# Editing a minibinder against a Paenibacillus LexA family protein

The target is a LexA family protein from Paenibacillus, possibly just one domain of it: MENDVKIIFAKNILRLRNSRGLTQLQLGEELGLGKTTISQWESAKKLPNAGSIEKIAMYFNVPKSTLFEENSTENIVSYGRQINLPIVEKMSWENGVFTLEKINGYEPTPEGWLQGKECFYFRVPNQAMSNARIHEGDLVLIQIKEEINEGDIAAILVDGEIILTRLYKDGETVILQSENPTFPPKVKKYSEIKVVGKLKKLIVNF

The starting minibinder: DELAREFGQREVPPEIRRRFFGSPRPYVALAREDGRLYIYRRSPEGRIVIRLPAEDRPELAAALRAQ

Co-folded model of the target and the binder:
Amino acid sequence: MENDVKIIFAKNILRLRNSRGLTQLQLGEELGLGKTTISQWESAKKLPNAGSIEKIAMYFNVPKSTLFEENSTENIVSYGRQINLPIVEKMSWENGVFTLEKINGYEPTPEGWLQGKECFYFRVPNQAMSNARIHEGDLVLIQIKEEINEGDIAAILVDGEIILTRLYKDGETVILQSENPTFPPKVKKYSEIKVVGKLKKLIVNF
Amino acid sequence: DELAREFGQREVPPEIRRRFFGSPRPYVALAREDGRLYIYRRSPEGRIVIRLPAEDRPELAAALRAQ
Repeated sequence: MENDVKIIFAKNILRLRNSRGLTQLQLGEELGLGKTTISQWESAKKLPNAGSIEKIAMYFNVPKSTLFEENSTENIVSYGRQINLPIVEKMSWENGVFTLEKINGYEPTPEGWLQGKECFYFRVPNQAMSNARIHEGDLVLIQIKEEINEGDIAAILVDGEIILTRLYKDGETVILQSENPTFPPKVKKYSEIKVVGKLKKLIVNF
Repeated sequence: DELAREFGQREVPPEIRRRFFGSPRPYVALAREDGRLYIYRRSPEGRIVIRLPAEDRPELAAALRAQ
């Protein structure tokens, strides 16, 4: 019973911390506590005292009871504080800087979806990725990052435009592979493209 | 911080960063270039810089001008 409560709290606090992209040290700083205190909670070695429970609940804007309920914070992360992210139509890369050249509005997004990363929305312009269930008019959440894993759908800047594709590198050559047979793969030099990031979420409008 | 020194920008106040960008991390800075106000952001990994016009977000632009 007591160990189960410590494990439940550990899972909940870890999930909440990760939703903000914070290290244990950074969360400690936000709560006015040391890193060791956070580490002890996340390793299920200790429970917070009443004062710390209040601080945690206020910081994350959650009811205190949810900290001790199994799986309760998973839903809260999805519906917590929202931030407005740009819907980017045009982007450029120059001198180490991405410039959002044209923004077609902003989309309210749960902060927890970002996990502290840089993200933006892109509206899908065609059916090139339709076999991956991504269709023209859909809104995709892109996490900006320099490297992507095999199997990820990437956002790539090529010929002045953002495209969604699977990326395969063979030496100095890259293959931009669609998920639609009517869109043939494109072969480019790696120097002709810039990886923007990876697809994180798809927002489907019916 | 380094982004502000690198681009000759000033830091966005923590309250404004928190209000419009959530957590104030990564670093956010302002620069005026060719008569336009731009917002610069650095990714948490610190390797990627993103620039966007501040005027494309009127509420943000107003909050920055009130500073």

All structures and binding changes here are computed predictions, not experimental observations.

## 1. R25N and R47F

Honestly, the R25N/R47F mutant looks like a step backward in predicted binding. Two binder loop arginines become a small amide and an aromatic ring. Neither version has a reliable placement on the target, so contacts can't explain the result. The starting design remains the parent sequence.

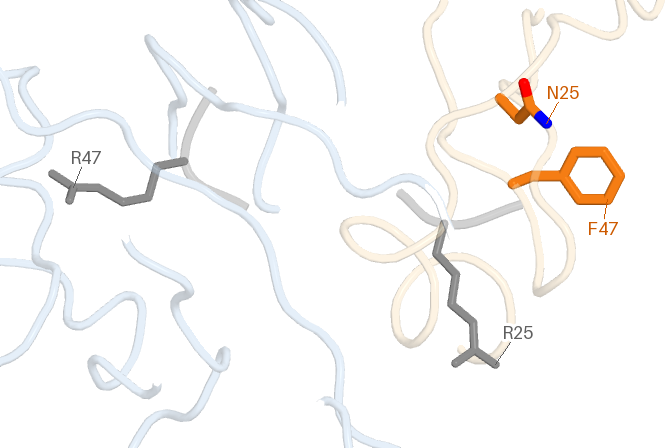
R25N and R47F with the old binder overlaid on the new pose, old side chains gray and new ones orange; target residues, blue in close-ups, are too distant to appear. In every panel, a dashed line is a polar contact in that particular model; the description keeps to bonds found in a majority of the models.

## 2. V49P and R57Y

Model output for V49P/R57Y: impaired binding to the target. Proline removes a backbone NH from the binder's third strand, and tyrosine replaces a loop charge. Proline generally suits strands poorly, but with the pose still uncertain, that is only a guess at the cause. Neither edit stays.

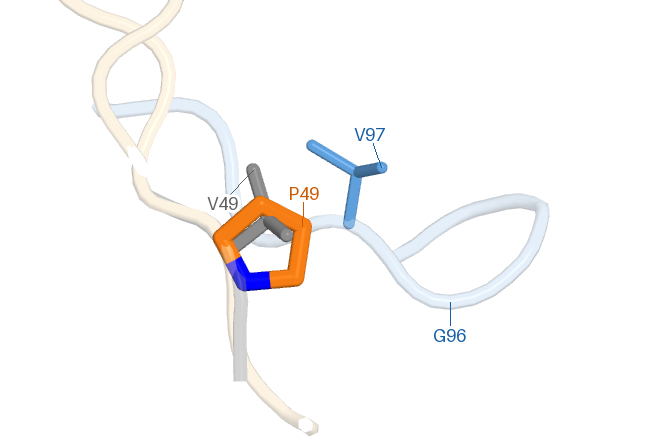
V49P with target G96 and V97.

## 3. E45D and I48F

Variant E45D/I48F, assessed against the target: a predicted gain in affinity. The binder now has a credible pose. Its loop residue F48 nestles against target W93, F98, E118 and I144, a mostly hydrophobic patch well suited to an aromatic ring. D45 makes no consistent contact, so F48 is the likelier contributor, though the edits aren't tested apart. Both enter the parent sequence.

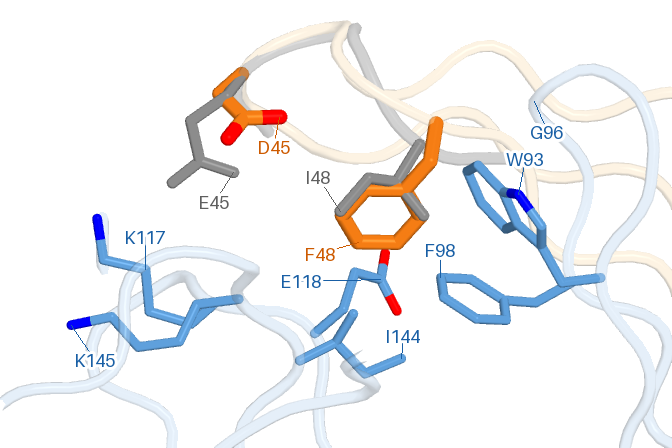
I48F and E45D with target residues including W93, F98, E118 and I144.

## 4. R18Y and P44Q

For the R18Y/P44Q variant, the predicted strength of binding holds about steady. In the binder's second helix, position 18 trades a salt bridge to target E30 for tyrosine packing against target R20, Y59 and R81. Loop residue Q44, like the proline, only grazes the target around G116 and E118. The gains and losses may cancel, and the parent sequence is unchanged.

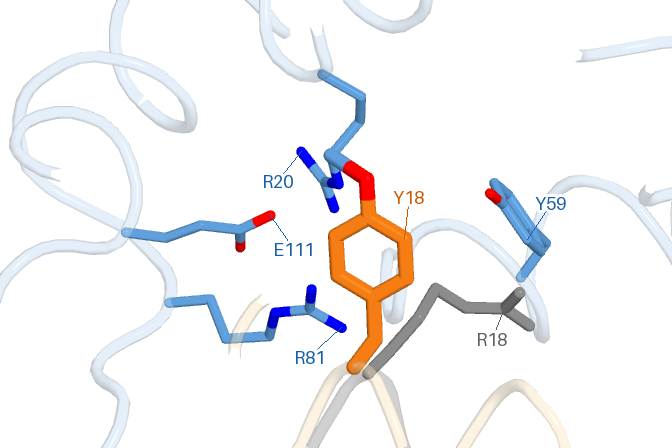
R18Y with target R20, Y59, R81 and E111, the old binder overlaid on the new pose.

## 5. R41K and S43N

Honestly, the R41K/S43N mutant looks like a setback in the model. In the parent sequence, R41 on the second strand forms a salt bridge with target E118, which loop residue S43 brushes. The variant has no dependable pose. Lysine keeps the charge but may lack arginine's reach and hydrogen-bonding geometry, or N43 may be responsible. Both are dropped.

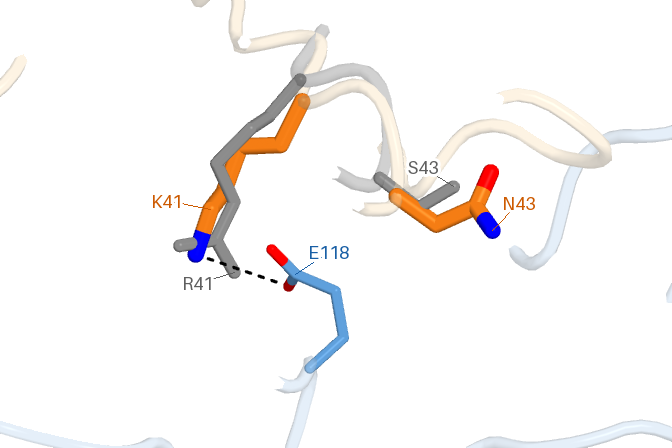
R41K and S43N with target E118.

## 6. P44L and D56E

Model output for P44L/D56E: improved binding to the target. L44 rests against target G116, which proline only skimmed. In another binder loop, E56 reaches target I103, whereas D56 had no stable contact. Longer side chains plausibly close both gaps. Elsewhere, binder R18, S23 and R25 gain contacts with target Y59, E30 and E29, respectively. Both edits carry forward.

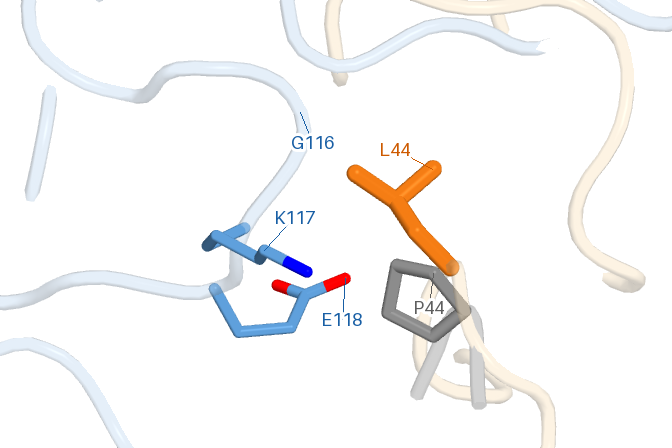
P44L with target G116, K117 and E118.

## 7. L52I and R57F

Variant L52I/R57F comes out with a predicted gain in affinity. On the third strand, I52 keeps leucine's contact with target L100 but loses I103. F57 lies against target Y106, as arginine did.

Changes elsewhere may matter more. Binder R19 gains a backbone hydrogen bond with target N84, binder F20 packs against that same residue, and binder R17 pairs with target E30. Binder R18 also escapes the like charge of target R81, although binder R25 loses target E29 and E30. This becomes the parent sequence.

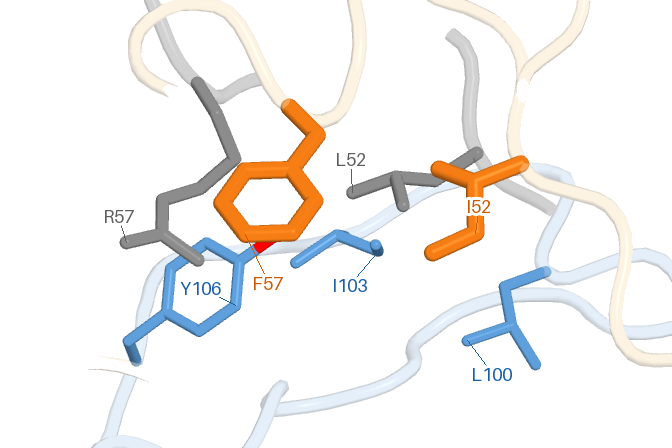
L52I and R57F with target L100, I103 and Y106.

## 8. S43N, F48G and E56F

For the S43N/F48G/E56F variant, the predicted strength of binding shrinks sharply. Glycine gives up all of F48's packing. F56 lies along target L100 to I103 but loses glutamate's salt bridge to K102 and hydrogen bond to the I103 backbone. N43 trades contact with target E118 for a hydrogen bond to the I144 backbone.

The binder shifts and lets go of target N84 and E30. I suspect the missing ring at 48, but three edits blur the cause. None is kept.

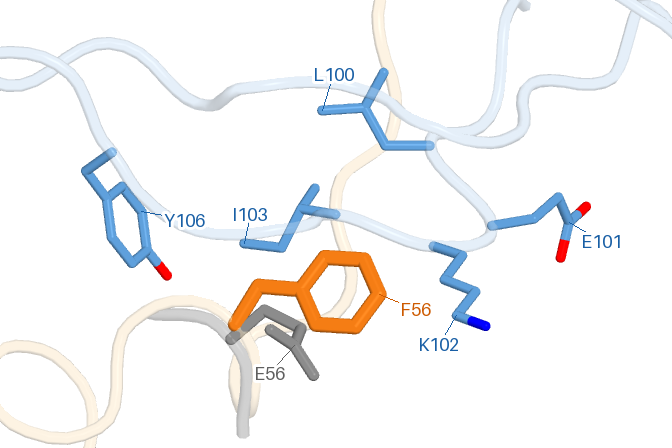
E56F with target L100 to I103 and Y106, the old binder overlaid on the new pose.

## 9. R42Y and F48V

Honestly, the R42Y/F48V mutant looks like a big step backward in predicted binding. Position 42, on the second strand, hardly meets target E118 with either side chain. V48 retains only target I144, losing W93, F98 and E118. Again the binder shifts and its N84 and E30 contacts disappear. Valine seems too small to span this patch, and the parent sequence stands.

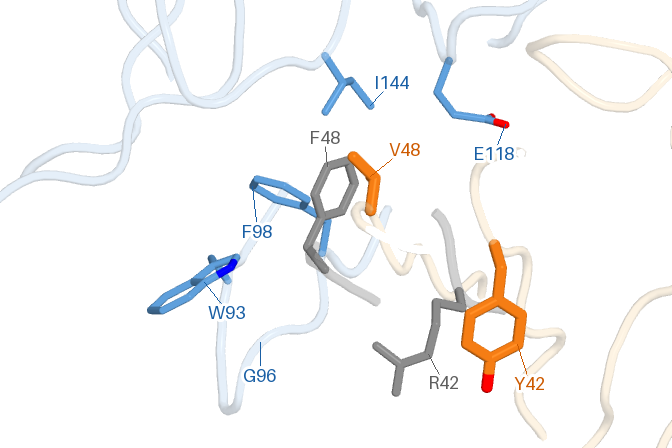
F48V and R42Y with target W93, G96, F98, E118 and I144.

## 10. P24Q, V49A and E56W

Model output for P24Q/V49A/E56W: stronger binding to the target. Loop residue Q24 exchanges proline's packing on target Q26 for a hydrogen bond to the backbone of target R20. A49 preserves valine's backbone bonds with target G96 and F98 and its contact with V97.

W56 gives up the K102 salt bridge and the bond to the I103 backbone, but still packs against both residues and hydrogen-bonds to the target's E101 backbone. An indole can offer both a broad face and an NH donor. All three edits carry forward, despite lost contacts between binder R17, L44 and R51 and target E30, G116 and V97, respectively.

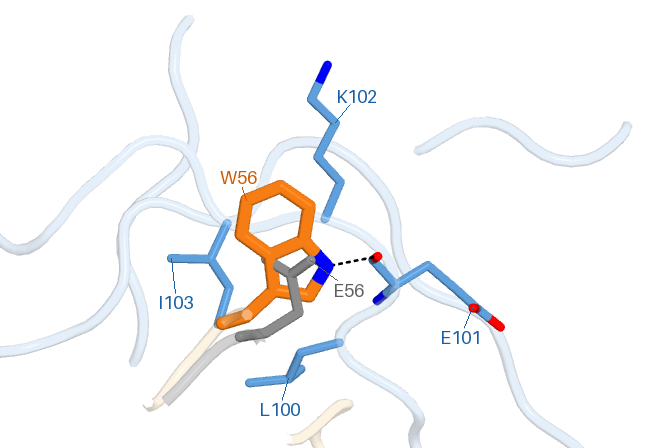
E56W with target L100, E101, K102 and I103.

## 11. R17Y and I50M

Variant R17Y/I50M, assessed against the target: a large predicted loss in affinity. Y17, in the second helix, removes a positive charge near target R81 but makes no lasting contact. On the third strand, M50 touches target F98 and I144 as well as isoleucine's partner, L100. These contacts don't explain the loss, though a beta-branched residue may support the strand better. Both edits are discarded.

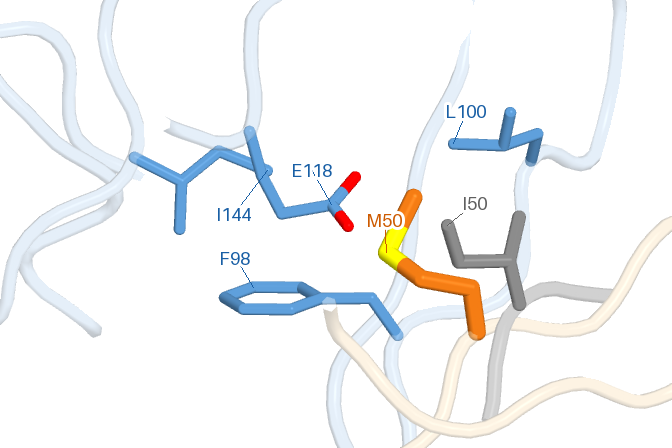
I50M with target F98, L100, E118 and I144.

## 12. I50T and R51A

For the I50T/R51A variant, the modelled strength of binding falls steeply. T50 loses target L100 and only brushes V97, F98 and I144. A51 keeps the backbone bonds with target F98 and L100 but loses arginine's hydrogen bond to T99. The binder shifts, gaining W56 packing on target Y106 while releasing N84. Backbone pairing alone appears insufficient, so the side chains probably matter too. The parent sequence stays.

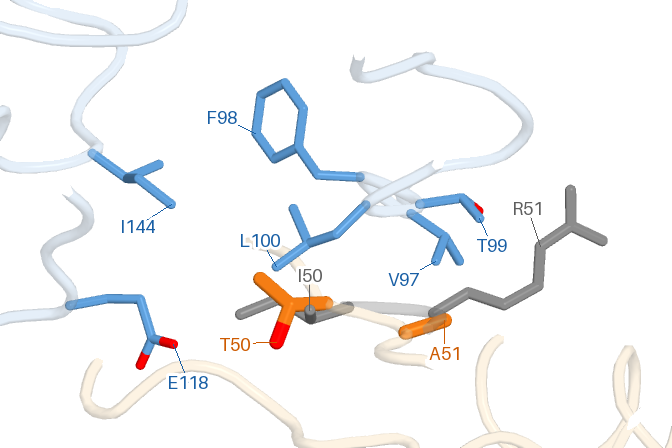
R51A and I50T with target residues including V97, F98, T99 and L100.

## 13. R42S and F48L

Honestly, the R42S/F48L mutant looks like a major step backward, with much weaker predicted binding. No trustworthy pose remains. R42 was only marginally near target E118, whereas F48 covered the W93 patch. Together with the glycine and valine variants, this suggests a need for the aromatic ring, although each had accompanying edits. Neither edit is retained.

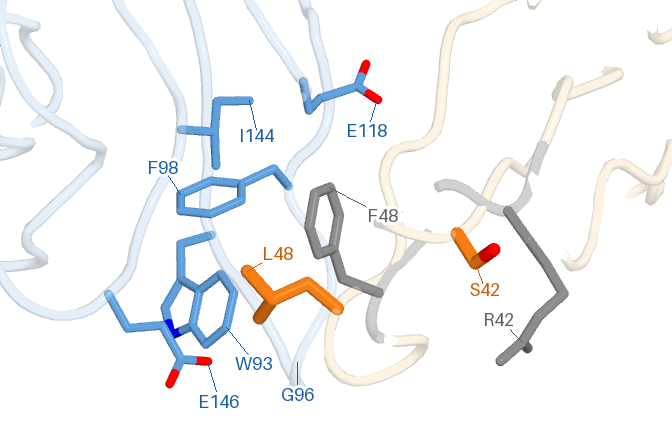
F48L and R42S with target residues including W93, F98, E118 and I144.

## 14. R17E and R51H

Model output for R17E/R51H: severely impaired binding to the target. E17 removes the like charge near target R81 without forming a steady salt bridge. H51 keeps the strand pairing and packs against target V97 and T99, but lacks the hydrogen bond to T99. Binder R19, L44 and W56 also each lose an interaction, with target N84, E118 and E101, respectively. As with alanine, the shorter side chain at 51 may be costly. The parent sequence is unchanged.

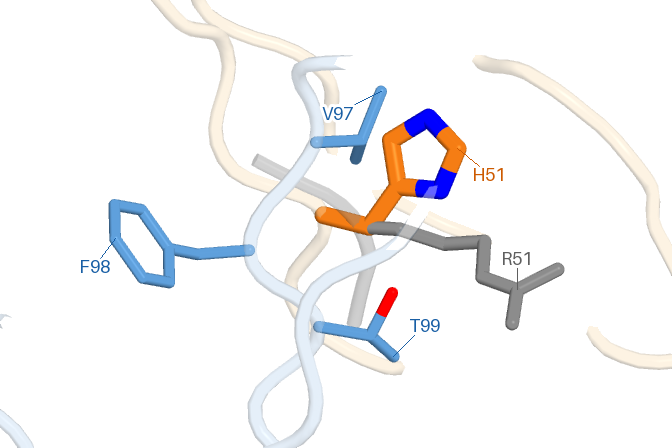
R51H with target V97, F98 and T99.

## 15. A49M and I50H

Variant A49M/I50H shows a large predicted loss in affinity. In the parent sequence, A49 pairs with the target's G96 and F98 backbone, and I50 sits against L100. The variant can't be placed reliably. Extra bulk at 49 or a polar ring facing leucine could disturb the strand pairing. Both are dropped.

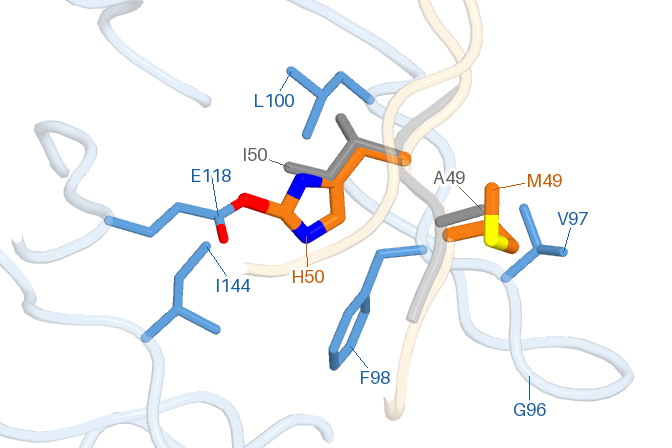
A49M and I50H with target residues including G96, V97, F98 and L100.

## 16. A49D and R51E

For the A49D/R51E variant, the expected strength of binding drops heavily, and the pose becomes uncertain. Both binder positions normally pair with the target's backbone, their side chains lying against V97 and T99. Aspartate is a poor strand former and an unlikely partner for valine, while glutamate can't donate arginine's hydrogen bond. Either could account for the loss, and neither is kept.

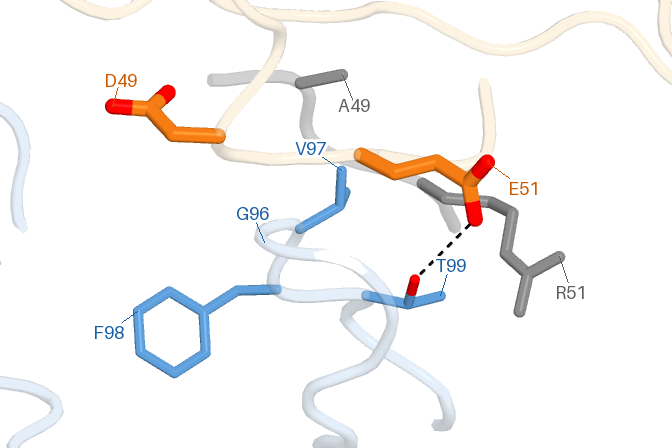
R51E and A49D with target G96, V97, F98 and T99.

## 17. A49L and W56F

Honestly, the A49L/W56F mutant looks much worse in the model. L49 makes the same contacts as alanine. F56 retains target I103 and its backbone bond to Y106, but loses the K102 packing and the hydrogen bond to E101's backbone. Phenylalanine's smaller ring, with no NH, is a plausible cause, though a cost from leucine can't be excluded. The parent sequence stays.

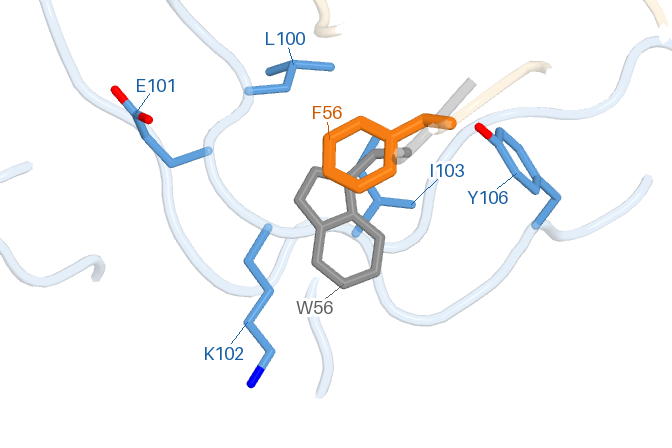
W56F with target L100 to I103 and Y106.

## 18. G22D and P53N

Model output for G22D/P53N: greatly weakened binding to the target. Loop residue G22 just skims target R81, I83 and E111, and aspartate puts a negative charge beside E111, which probably repels it. N53, on the third strand, loses proline's light contact with target T99 to E101. Binder S43 and L44 also lose target E118, although L44 regains G116. Neither edit carries forward.

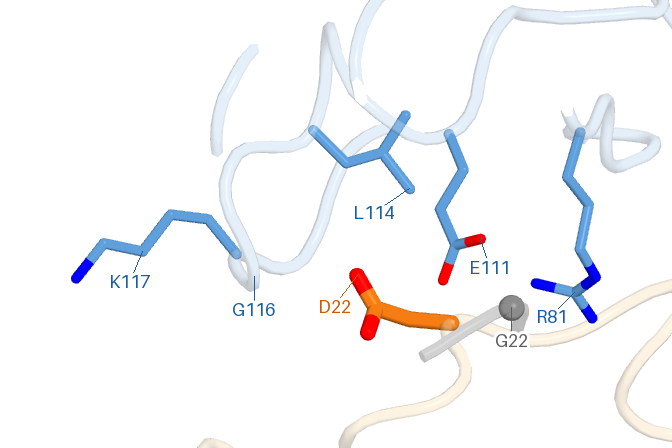
G22D with target residues including R81 and E111, the old binder overlaid on the new pose.

## What this target wants from a binder

The best design is variant 10, which carries P24Q, P44L, E45D, I48F, V49A, L52I, D56W and R57F relative to the start. It has a confidently modelled interface and far better predicted binding.

Final sequence: DELAREFGQREVPPEIRRRFFGSQRPYVALAREDGRLYIYRRSLDGRFAIRIPAEWFPELAAALRAQ

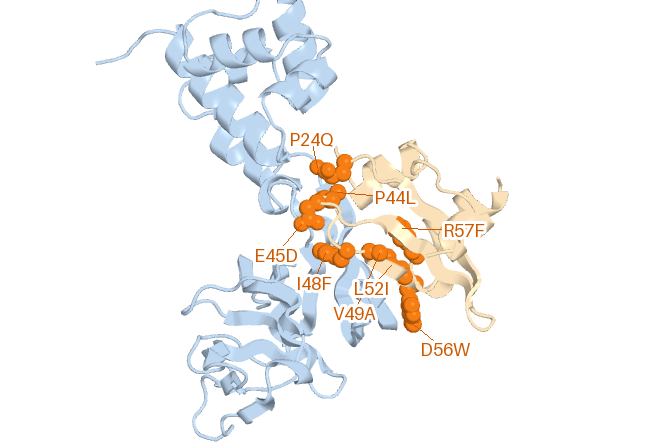
The final complex, with the target pale blue, the binder pale orange and side chains that differ from the start as orange spheres.

The predictions favor a binder strand that pairs with target G96, F98 and L100. Along it, they prefer a compact nonpolar residue at 49, isoleucine at 50 and 52 against target L100, and arginine at 51 to hydrogen-bond with target T99. Aromatic residues flank the strand: F48 covers the target's W93, F98 and I144 patch, while W56 packs against target K102 and I103 and bonds to the E101 backbone.

Around this core, the favored design surrounds target E118 with binder R41, S43 and L44. Binder R19 and F20 hold target N84, binder S23 bonds to target E111, and binder Q24 reaches the backbone of target R20.

The predictions argue against smaller or nonaromatic residues at 48, phenylalanine at 56, and proline, acidic or longer side chains at 49. They also disfavor replacing I50 or R51, or placing an acid near target E111. Every variant combines edits, so these preferences are inferred, with the most consistent support for F48 and the adjoining strand.